Client: The residue that stands out on this target, a glycine N-acyltransferase-like protein from Branchiostoma, is a loop lysine with a glycine just before it and an isoleucine and a proline just after. Around it lie helices carrying arginines, a lysine and several aromatic residues. The binder is a minibinder of 89 residues. What should I keep in mind as we go through its variants?

Target sequence: MSCHRLSSRALQEFVNTFRLTRDLTVGPSTAKIFFTARNYLAGKIPGGMVFAVDKWPDYTAVMCASGEGTYKFMQDIETYTFYWENKDGLLQLLREDKLVDWGKNFTIAAFSEKGLPVLNHVCRQMGKPAPQQDNLVQVHTAFHPNVLPATDR

Starting binder sequence: MELKYEIKFKDPETAELVSNLKEKIIKESKDLDEAEKIADEAKDKLQKKIKDPKEFFKALELLDAIVLIVNLKPKGKIDSARIEVVEEN

Consultant: That the structures and the binding verdicts alike are computer predictions; nobody has measured them. The lysine is the target's Lys44. In the starting model, the binder's helix 2 and helix 3 cover it: Asp44 forms a salt bridge with it, Gln47 hydrogen-bonds to it, and Phe56 and Leu60 pack against it. The starting design is the current lead until a variant beats it.

Client: Take a variant with three replacements: aspartate 33 to glutamate, glutamine 47 to tyrosine and leucine 60 to valine. In the lead, Asp33 pairs with the target's Arg19, Gln47 hydrogen-bonds to Lys44 and to the backbone of Gly43, and Leu60 packs on Asn39 and Lys44.

Consultant: Its predicted binding is far weaker, so the lead stays. The pose shifts, Glu33 and Tyr47 have no lasting contact with the target, and Val60 only grazes Asn39. Tyrosine cannot offer glutamine's amide, which may be part of the loss, but the three replacements can't be separated.

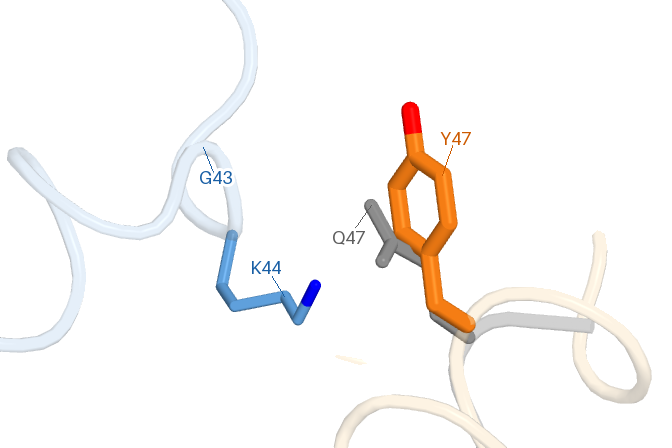
Glutamine 47 to tyrosine, near the target's Gly43 and Lys44; the old side chain is gray, the new one orange and the target's residues blue. Each close-up shows one of several predicted models, with close polar atoms joined by dashes; some don't hold up in repeat predictions, and the text doesn't count them.

Client: Next, a single replacement on helix 2: lysine 43 to tyrosine. Lys43 hydrogen-bonds to the target's Asn39, though it also sits close to Arg38, which has the same charge.

Consultant: The variant falls far behind in the prediction, and the starting design remains the lead. The model finds no reliable placement for the binder, so there are no new contacts to read. Removing a positive charge from beside Arg38 might have looked helpful; perhaps the bulky ring fits poorly where the flexible lysine did.

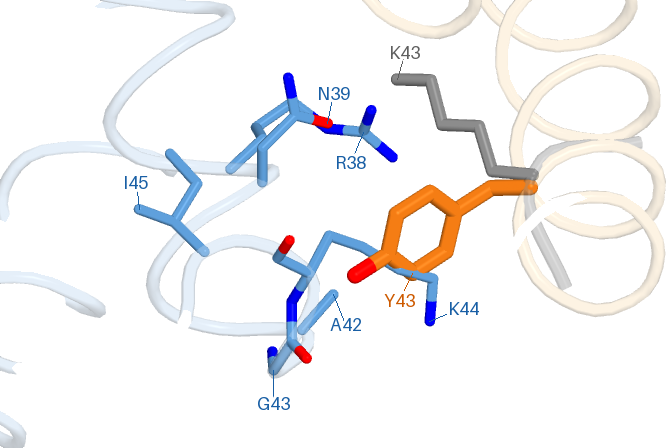
Lysine 43 to tyrosine, laid onto the earlier design's pose, with the target's Arg38, Asn39, Ala42, Gly43, Lys44 and Ile45.

Client: On helix 3, aspartate 64 to serine. The aspartate packs against the target's Phe35 and hydrogen-bonds to Asn39.

Consultant: Again predicted binding is far weaker, and the lead is unchanged. No dependable pose comes out of the model. Serine is shorter and uncharged, so it probably can't replace both of the aspartate's contacts.

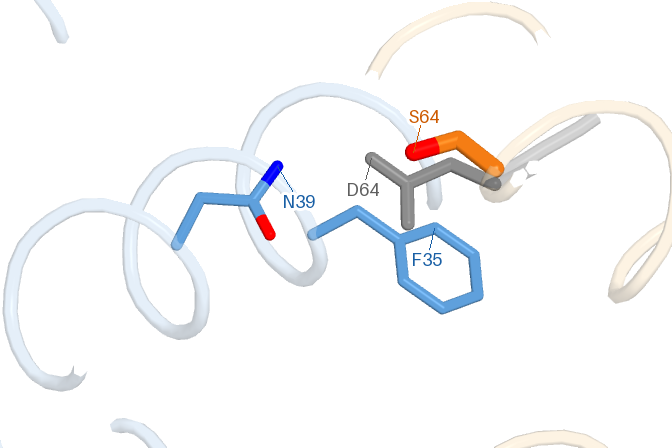
Aspartate 64 to serine, laid onto the earlier design's pose, with the target's Phe35 and Asn39.

Client: What about lysine 77 to arginine, in the loop after helix 3? Lys77 forms a salt bridge with the target's Asp23, and it hydrogen-bonds to Thr25 and packs on it.

Consultant: This one comes out level with the lead, which is kept. The pose moves somewhat, yet Arg77 still has the salt bridge and the hydrogen bond, losing only the packing on Thr25. Both side chains are positively charged, which likely explains why either suits Asp23.

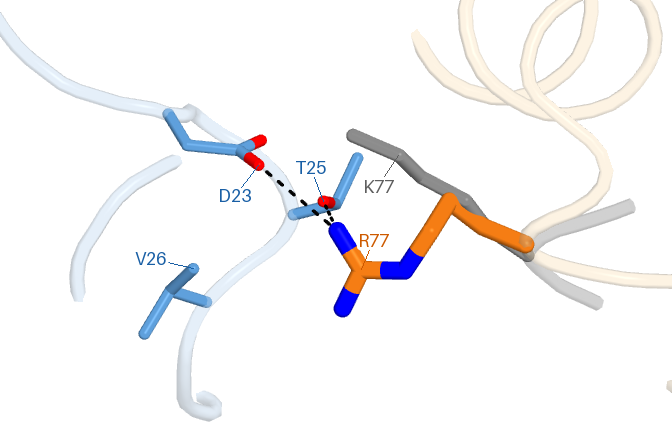
Lysine 77 to arginine, with the target's Asp23, Thr25 and Val26.

Client: Now three together: leucine 32 to glutamate, proline 53 to leucine and aspartate 64 to leucine. In the lead, Leu32 packs on the target's Arg19, Pro53 on Phe73, and Asp64 touches Phe35 and Asn39.

Consultant: The prediction puts it far behind, so nothing is carried forward. The binder has no trustworthy position on the target. Leucine at 64 cannot make the side-chain hydrogen bond to Asn39, a plausible contributor, but the blame can't be divided among the three.

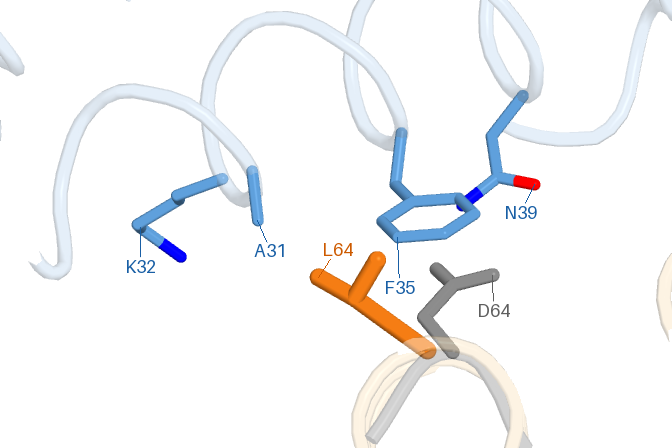
Aspartate 64 to leucine, laid onto the earlier design's pose, with the target's Ala31, Lys32, Phe35 and Asn39.

Client: Another trio: lysine 24 to isoleucine, aspartate 44 to glutamate and aspartate 64 to asparagine. Lys24, on helix 1, has no steady contact with the target. Asp44 forms a salt bridge with Lys44, and Asp64 has the contacts we've covered.

Consultant: Predicted binding drops by a large margin, and the lead holds. Here too the pose is unreliable. The replacements look mild: glutamate keeps the charge, and asparagine is close to aspartate in size. The contacts don't explain so large a fall, nor which replacement matters most.

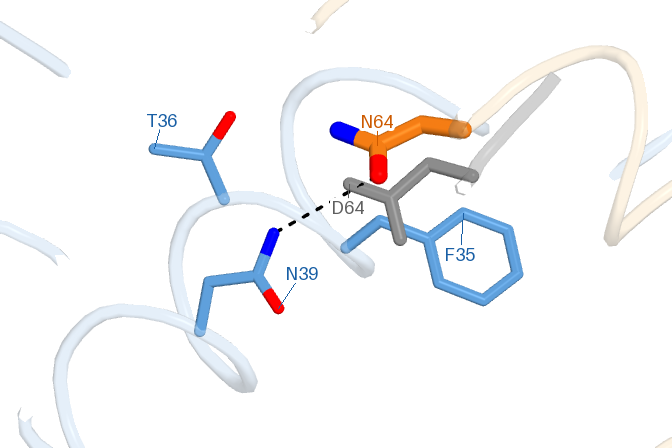
Aspartate 64 to asparagine, with the target's Phe35, Thr36 and Asn39.

Client: Then aspartate 40 to asparagine, lysine 43 to glutamate and glutamate 61 to aspartate. Asp40 forms a salt bridge with the target's Arg38 and Glu61 one with Lys32, while Lys43 hydrogen-bonds to Asn39.

Consultant: Far weaker in the prediction, so the starting design still leads. The model can't place this binder with confidence. Asparagine has no charge to pair with Arg38, which may hurt, but any of the three could be responsible.

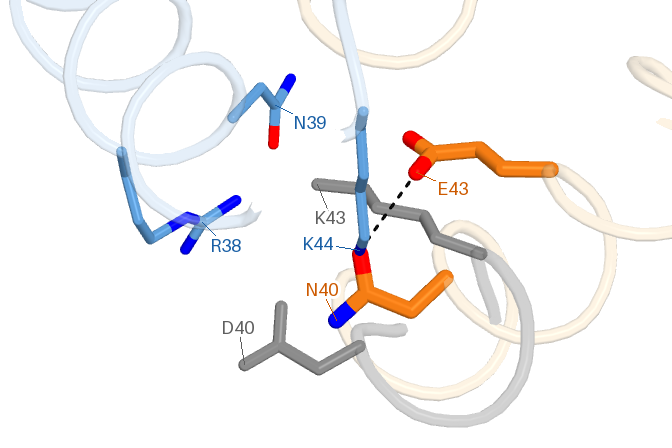
Lysine 43 to glutamate and aspartate 40 to asparagine, with the target's Arg38, Asn39 and Lys44.

Client: On helix 3, consider lysine 54 to methionine, phenylalanine 57 to tyrosine and glutamate 61 to arginine. Lys54 pairs with the target's Asp76, Phe57 packs on Met74, and Glu61 pairs with Lys32.

Consultant: There is no real change in predicted binding, and the lead stays. Two salt bridges disappear, but Met54 now packs on Phe73, and Tyr57 reaches Tyr71 as well as Met74. Arg61 only brushes Asp152 and Arg153. With the pose shifted, Leu68 trades Ala31 for Leu24. The new nonpolar packing may offset the lost charge pairs.

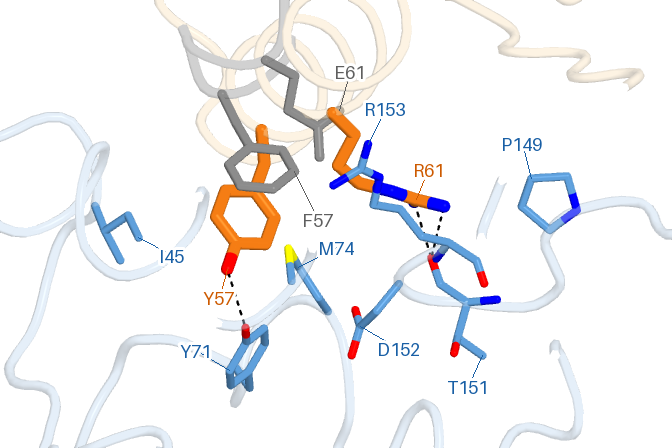
Phenylalanine 57 to tyrosine and glutamate 61 to arginine, with the target's Ile45, Tyr71, Met74, Pro149, Thr151, Asp152 and Arg153.

Client: Next, asparagine 20 to glutamate, leucine 32 to phenylalanine and phenylalanine 57 to isoleucine. Asn20, on helix 1, has no steady contact; Leu32 packs on Arg19 and Phe57 on Met74.

Consultant: This variant comes out ahead in the prediction and becomes the current lead, with all three replacements carried forward. Phe32 packs on the target's Arg19, Leu24, Phe34 and Phe35, where leucine had only Arg19. Ile57 packs on Thr70 and Tyr71, Glu20 still touches nothing steadily, and Glu36 gains a salt bridge with Arg38. The larger aromatic side chain at 32 probably helps, though the gain belongs to the set.

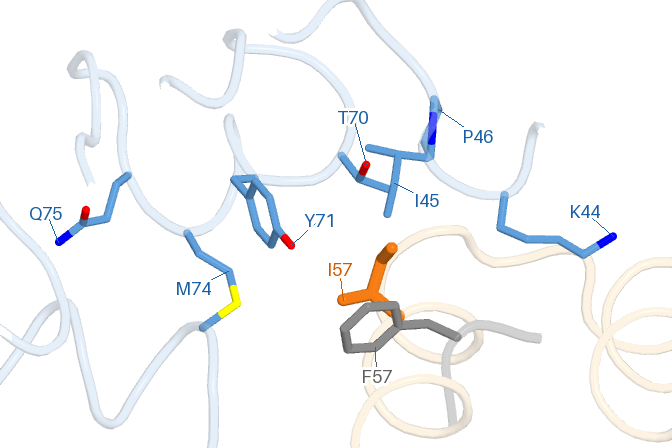
Phenylalanine 57 to isoleucine, with the target's Lys44, Ile45, Pro46, Thr70, Tyr71, Met74 and Gln75.

Client: From that lead, phenylalanine 56 to serine. Phe56, on helix 3, packs against Lys44.

Consultant: Predicted binding becomes far weaker, and the lead with Phe32 and Ile57 is kept. Ser56 makes no lasting contact. The pose shifts, and Lys43 packs on Lys44 instead, evidently without making up the difference. A small polar side chain likely can't cover the lysine as a large aromatic one does.

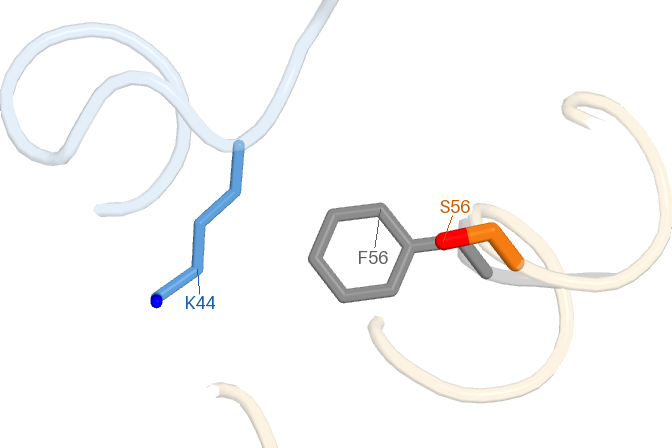
Phenylalanine 56 to serine, beside the target's Lys44.

Client: Try lysine 22 to methionine, glutamine 47 to glutamate and lysine 73 to leucine. Only Gln47 has steady contacts: hydrogen bonds to Lys44 and the backbone of Gly43, plus packing on Lys44.

Consultant: It is plainly behind in the prediction, so the lead doesn't change. Glu47 forms a salt bridge with Lys44 but loses the hydrogen bond to Gly43. Met22 and Leu73 still have no steady contact, and the pose shifts. An added charge pair evidently isn't enough here, and the contacts don't show which replacement costs most.

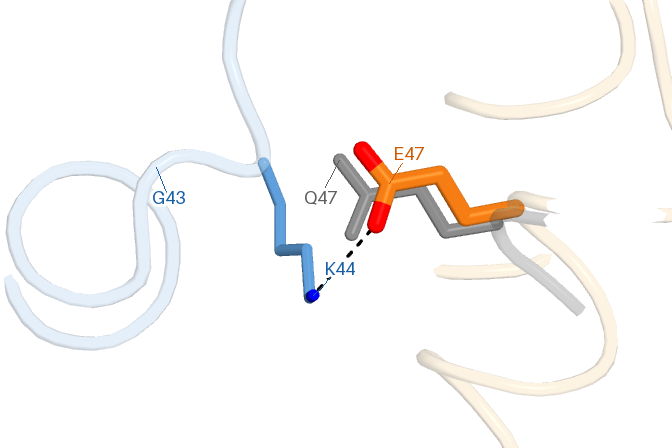
Glutamine 47 to glutamate, with the target's Gly43 and Lys44.

Client: Now leucine 72 to tryptophan, towards the end of helix 3. The leucine packs on the target's Thr25.

Consultant: The two are about even, and the lead is retained. Trp72 spreads over Arg19, Leu24 and Thr25, and the binder's Met1 also packs on Thr25. Against that, Glu36 loses its salt bridge with Arg19. The extra aromatic surface and the lost charge pair may roughly cancel.

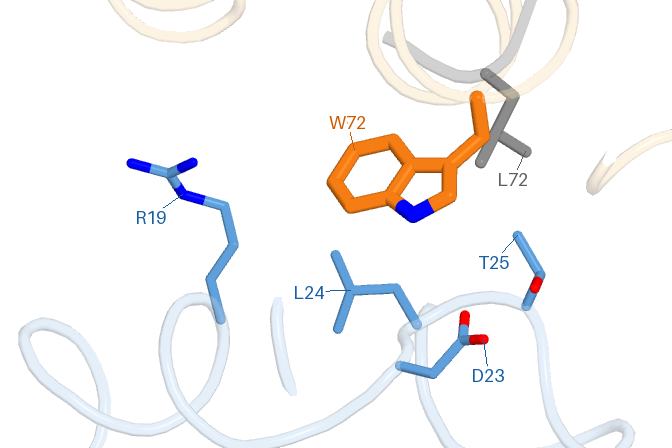
Leucine 72 to tryptophan, with the target's Arg19, Asp23, Leu24 and Thr25.

Client: Lysine 43 to glutamate came up earlier in a group. What does it do alone in the current lead, where Lys43 still hydrogen-bonds to Asn39 near Arg38?

Consultant: On its own it leaves predicted binding far weaker, so Lys43 stays. The surprise is that Glu43 does form a salt bridge with Lys44 and packs on it. But the hydrogen bond to Asn39 goes, as do Gln47's hydrogen bond to Lys44 and Phe32's packing on Phe34. Possibly the new acid competes with Gln47 for the same lysine.

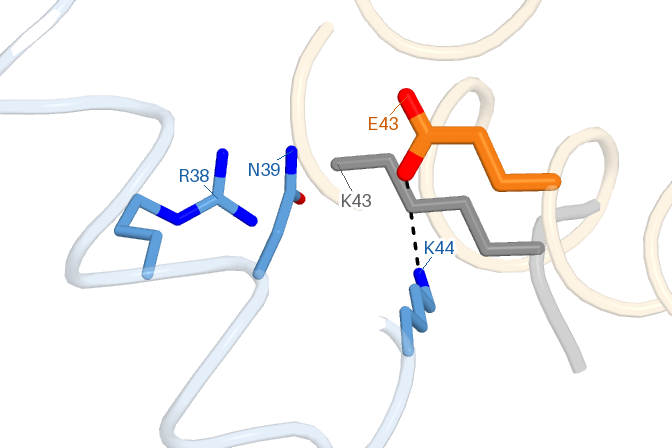
Lysine 43 to glutamate alone, with the target's Arg38, Asn39 and Lys44.

Client: Phenylalanine 32 to histidine, then. That phenylalanine packs on Arg19, Leu24, Phe34 and Phe35.

Consultant: The variant trails the lead by a wide margin in the prediction, and Phe32 is kept. The binder adopts a different pose, in which His32 has only a marginal contact with Arg38. Histidine is aromatic but more polar, so it probably suits this largely nonpolar patch less well.

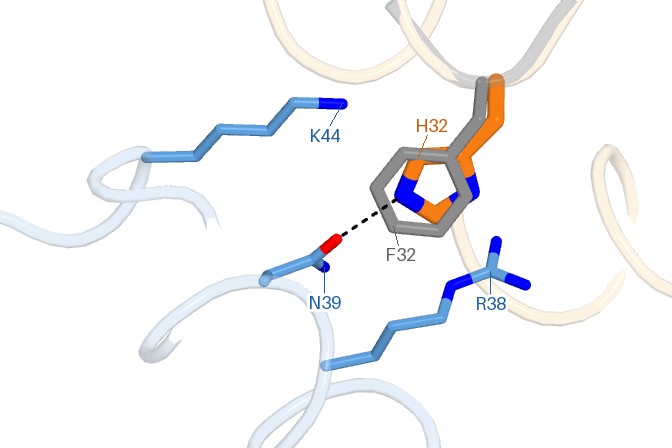
Phenylalanine 32 to histidine, the old binder laid onto the new pose, with the target's Arg38, Asn39 and Lys44.

Client: Back to position 56, with phenylalanine 56 to leucine. As before, the side chain it replaces packs on Lys44.

Consultant: Predicted binding is weaker, though the drop is smaller than with serine, and the lead stands. Leu56 makes only slight contact with Lys44 and Pro46. Lys43 packs on Lys44, while Gln47 loses its hydrogen bond there. Leucine is nonpolar but smaller and not aromatic, which fits a result between phenylalanine and serine.

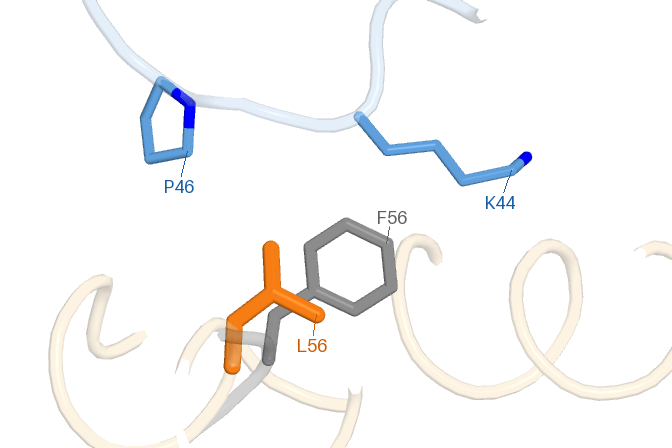
Phenylalanine 56 to leucine, with the target's Lys44 and Pro46.

Client: Three more: tyrosine 5 to isoleucine, aspartate 64 to tryptophan and leucine 68 to tyrosine. Tyr5, on strand 1, packs on the target's Val147; Leu68 packs on Leu24 and Leu148; Asp64 touches Phe35 and Asn39.

Consultant: Far weaker again in the prediction, with the lead unchanged. The model gives no secure pose. Tryptophan is much larger than aspartate and may not fit at 64, but the other two replacements could matter as much.

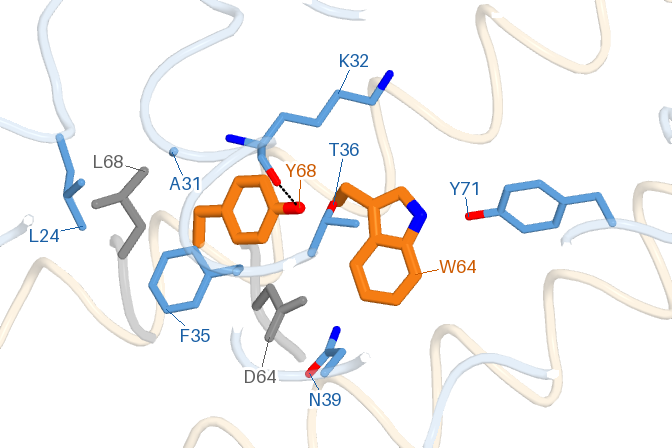
Leucine 68 to tyrosine and aspartate 64 to tryptophan, with the target's Leu24, Ala31, Lys32, Phe35, Thr36, Asn39 and Tyr71.

Client: On helix 2, glutamate 36 to leucine. Glu36 forms salt bridges with both Arg19 and Arg38, and packs on Arg38.

Consultant: Predicted binding is stronger, and Leu36 joins the current lead. It gives up both salt bridges, keeps the packing on Arg38 and adds Phe34. Elsewhere, Lys75 picks up a salt bridge with Asp23. As a single replacement, this one earns its own credit: nonpolar packing beside Phe34 seems to be worth more here than the two charge pairs.

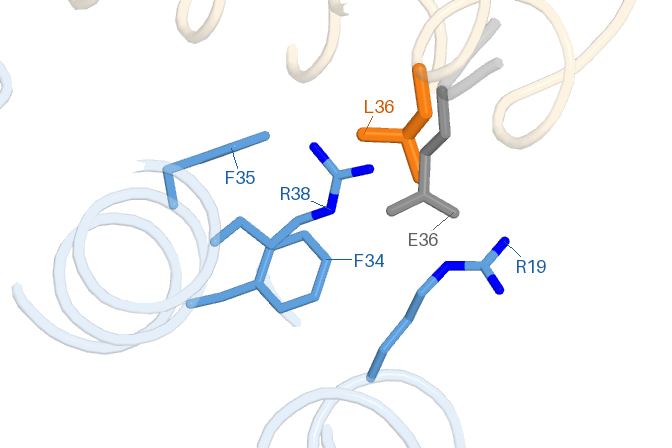
Glutamate 36 to leucine, with the target's Arg19, Phe34, Phe35 and Arg38.

Client: From this newer lead, leucine 3 to tyrosine, leucine 60 to tryptophan and aspartate 64 to glycine. Leu3, on strand 1, packs on Leu148, Leu60 on Asn39 and Lys44, and Asp64 on Phe35 and Phe143, with its hydrogen bond to Asn39.

Consultant: It comes out far behind in the prediction, and the lead with Leu36 is kept. The binder's placement is no longer dependable. Glycine has no side chain with which to replace the aspartate's contacts, a likely handicap, though the trio can't be untangled.

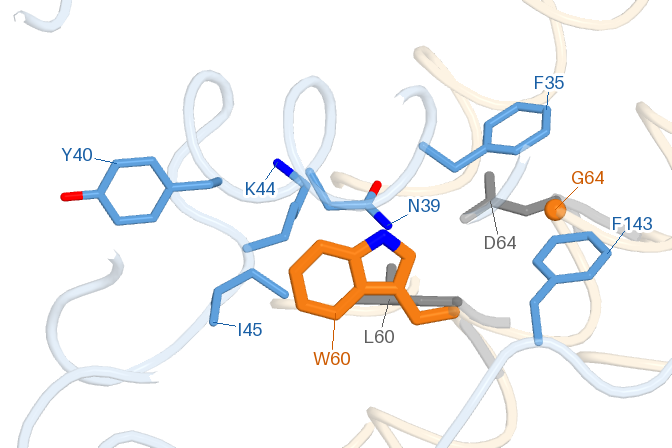
Leucine 60 to tryptophan and aspartate 64 to glycine, laid onto the earlier design's pose, with the target's Phe35, Asn39, Tyr40, Lys44, Ile45 and Phe143.

Client: So which design finishes best?

Consultant: The lead with Glu20, Phe32, Leu36 and Ile57. Its predicted binding is far stronger than the starting design's, and its modelled interface is confident.

Final binder sequence: MELKYEIKFKDPETAELVSELKEKIIKESKDFDEALKIADEAKDKLQKKIKDPKEFIKALELLDAIVLIVNLKPKGKIDSARIEVVEEN

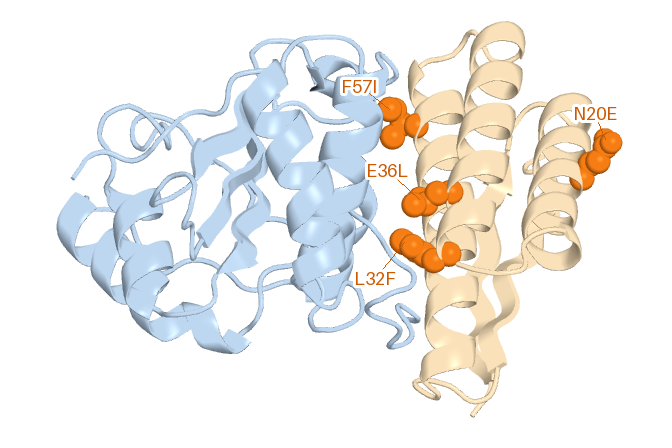
The whole final complex, target pale blue and binder pale orange, with the side chains that differ from the start as orange spheres.

Client: What does this target want from a binder?

Consultant: Around Lys44, the predictions favor a large aromatic at 56: phenylalanine beats leucine, and leucine beats serine. Gln47 and Asp44 also engage that lysine, but their replacements were tested only in groups, so their importance is less certain. Lys43 deserves protection despite its closeness to Arg38, since tyrosine and glutamate each do badly there alone.

Next to the target's Arg19 and Phe34, the predictions favor nonpolar side chains on helix 2: phenylalanine at 32, where histidine fails, and leucine rather than glutamate at 36. Charge still has a place nearby, with Asp33 facing Arg19 and Asp40 facing Arg38, though neither was tested alone.

On helix 3, keep Asp64 against Phe35 and Asn39. Serine fails there alone, and every group that changes it fares badly too. Position 57 accepts tyrosine or isoleucine within groups, and 72 takes leucine or tryptophan about equally. Near Asp23, a positive charge suits, whether lysine or arginine at 77. Above all, avoid counting salt bridges as a score: glutamate at 43 gains one and is predicted to bind far more weakly, while leucine at 36 gives up two and comes out ahead.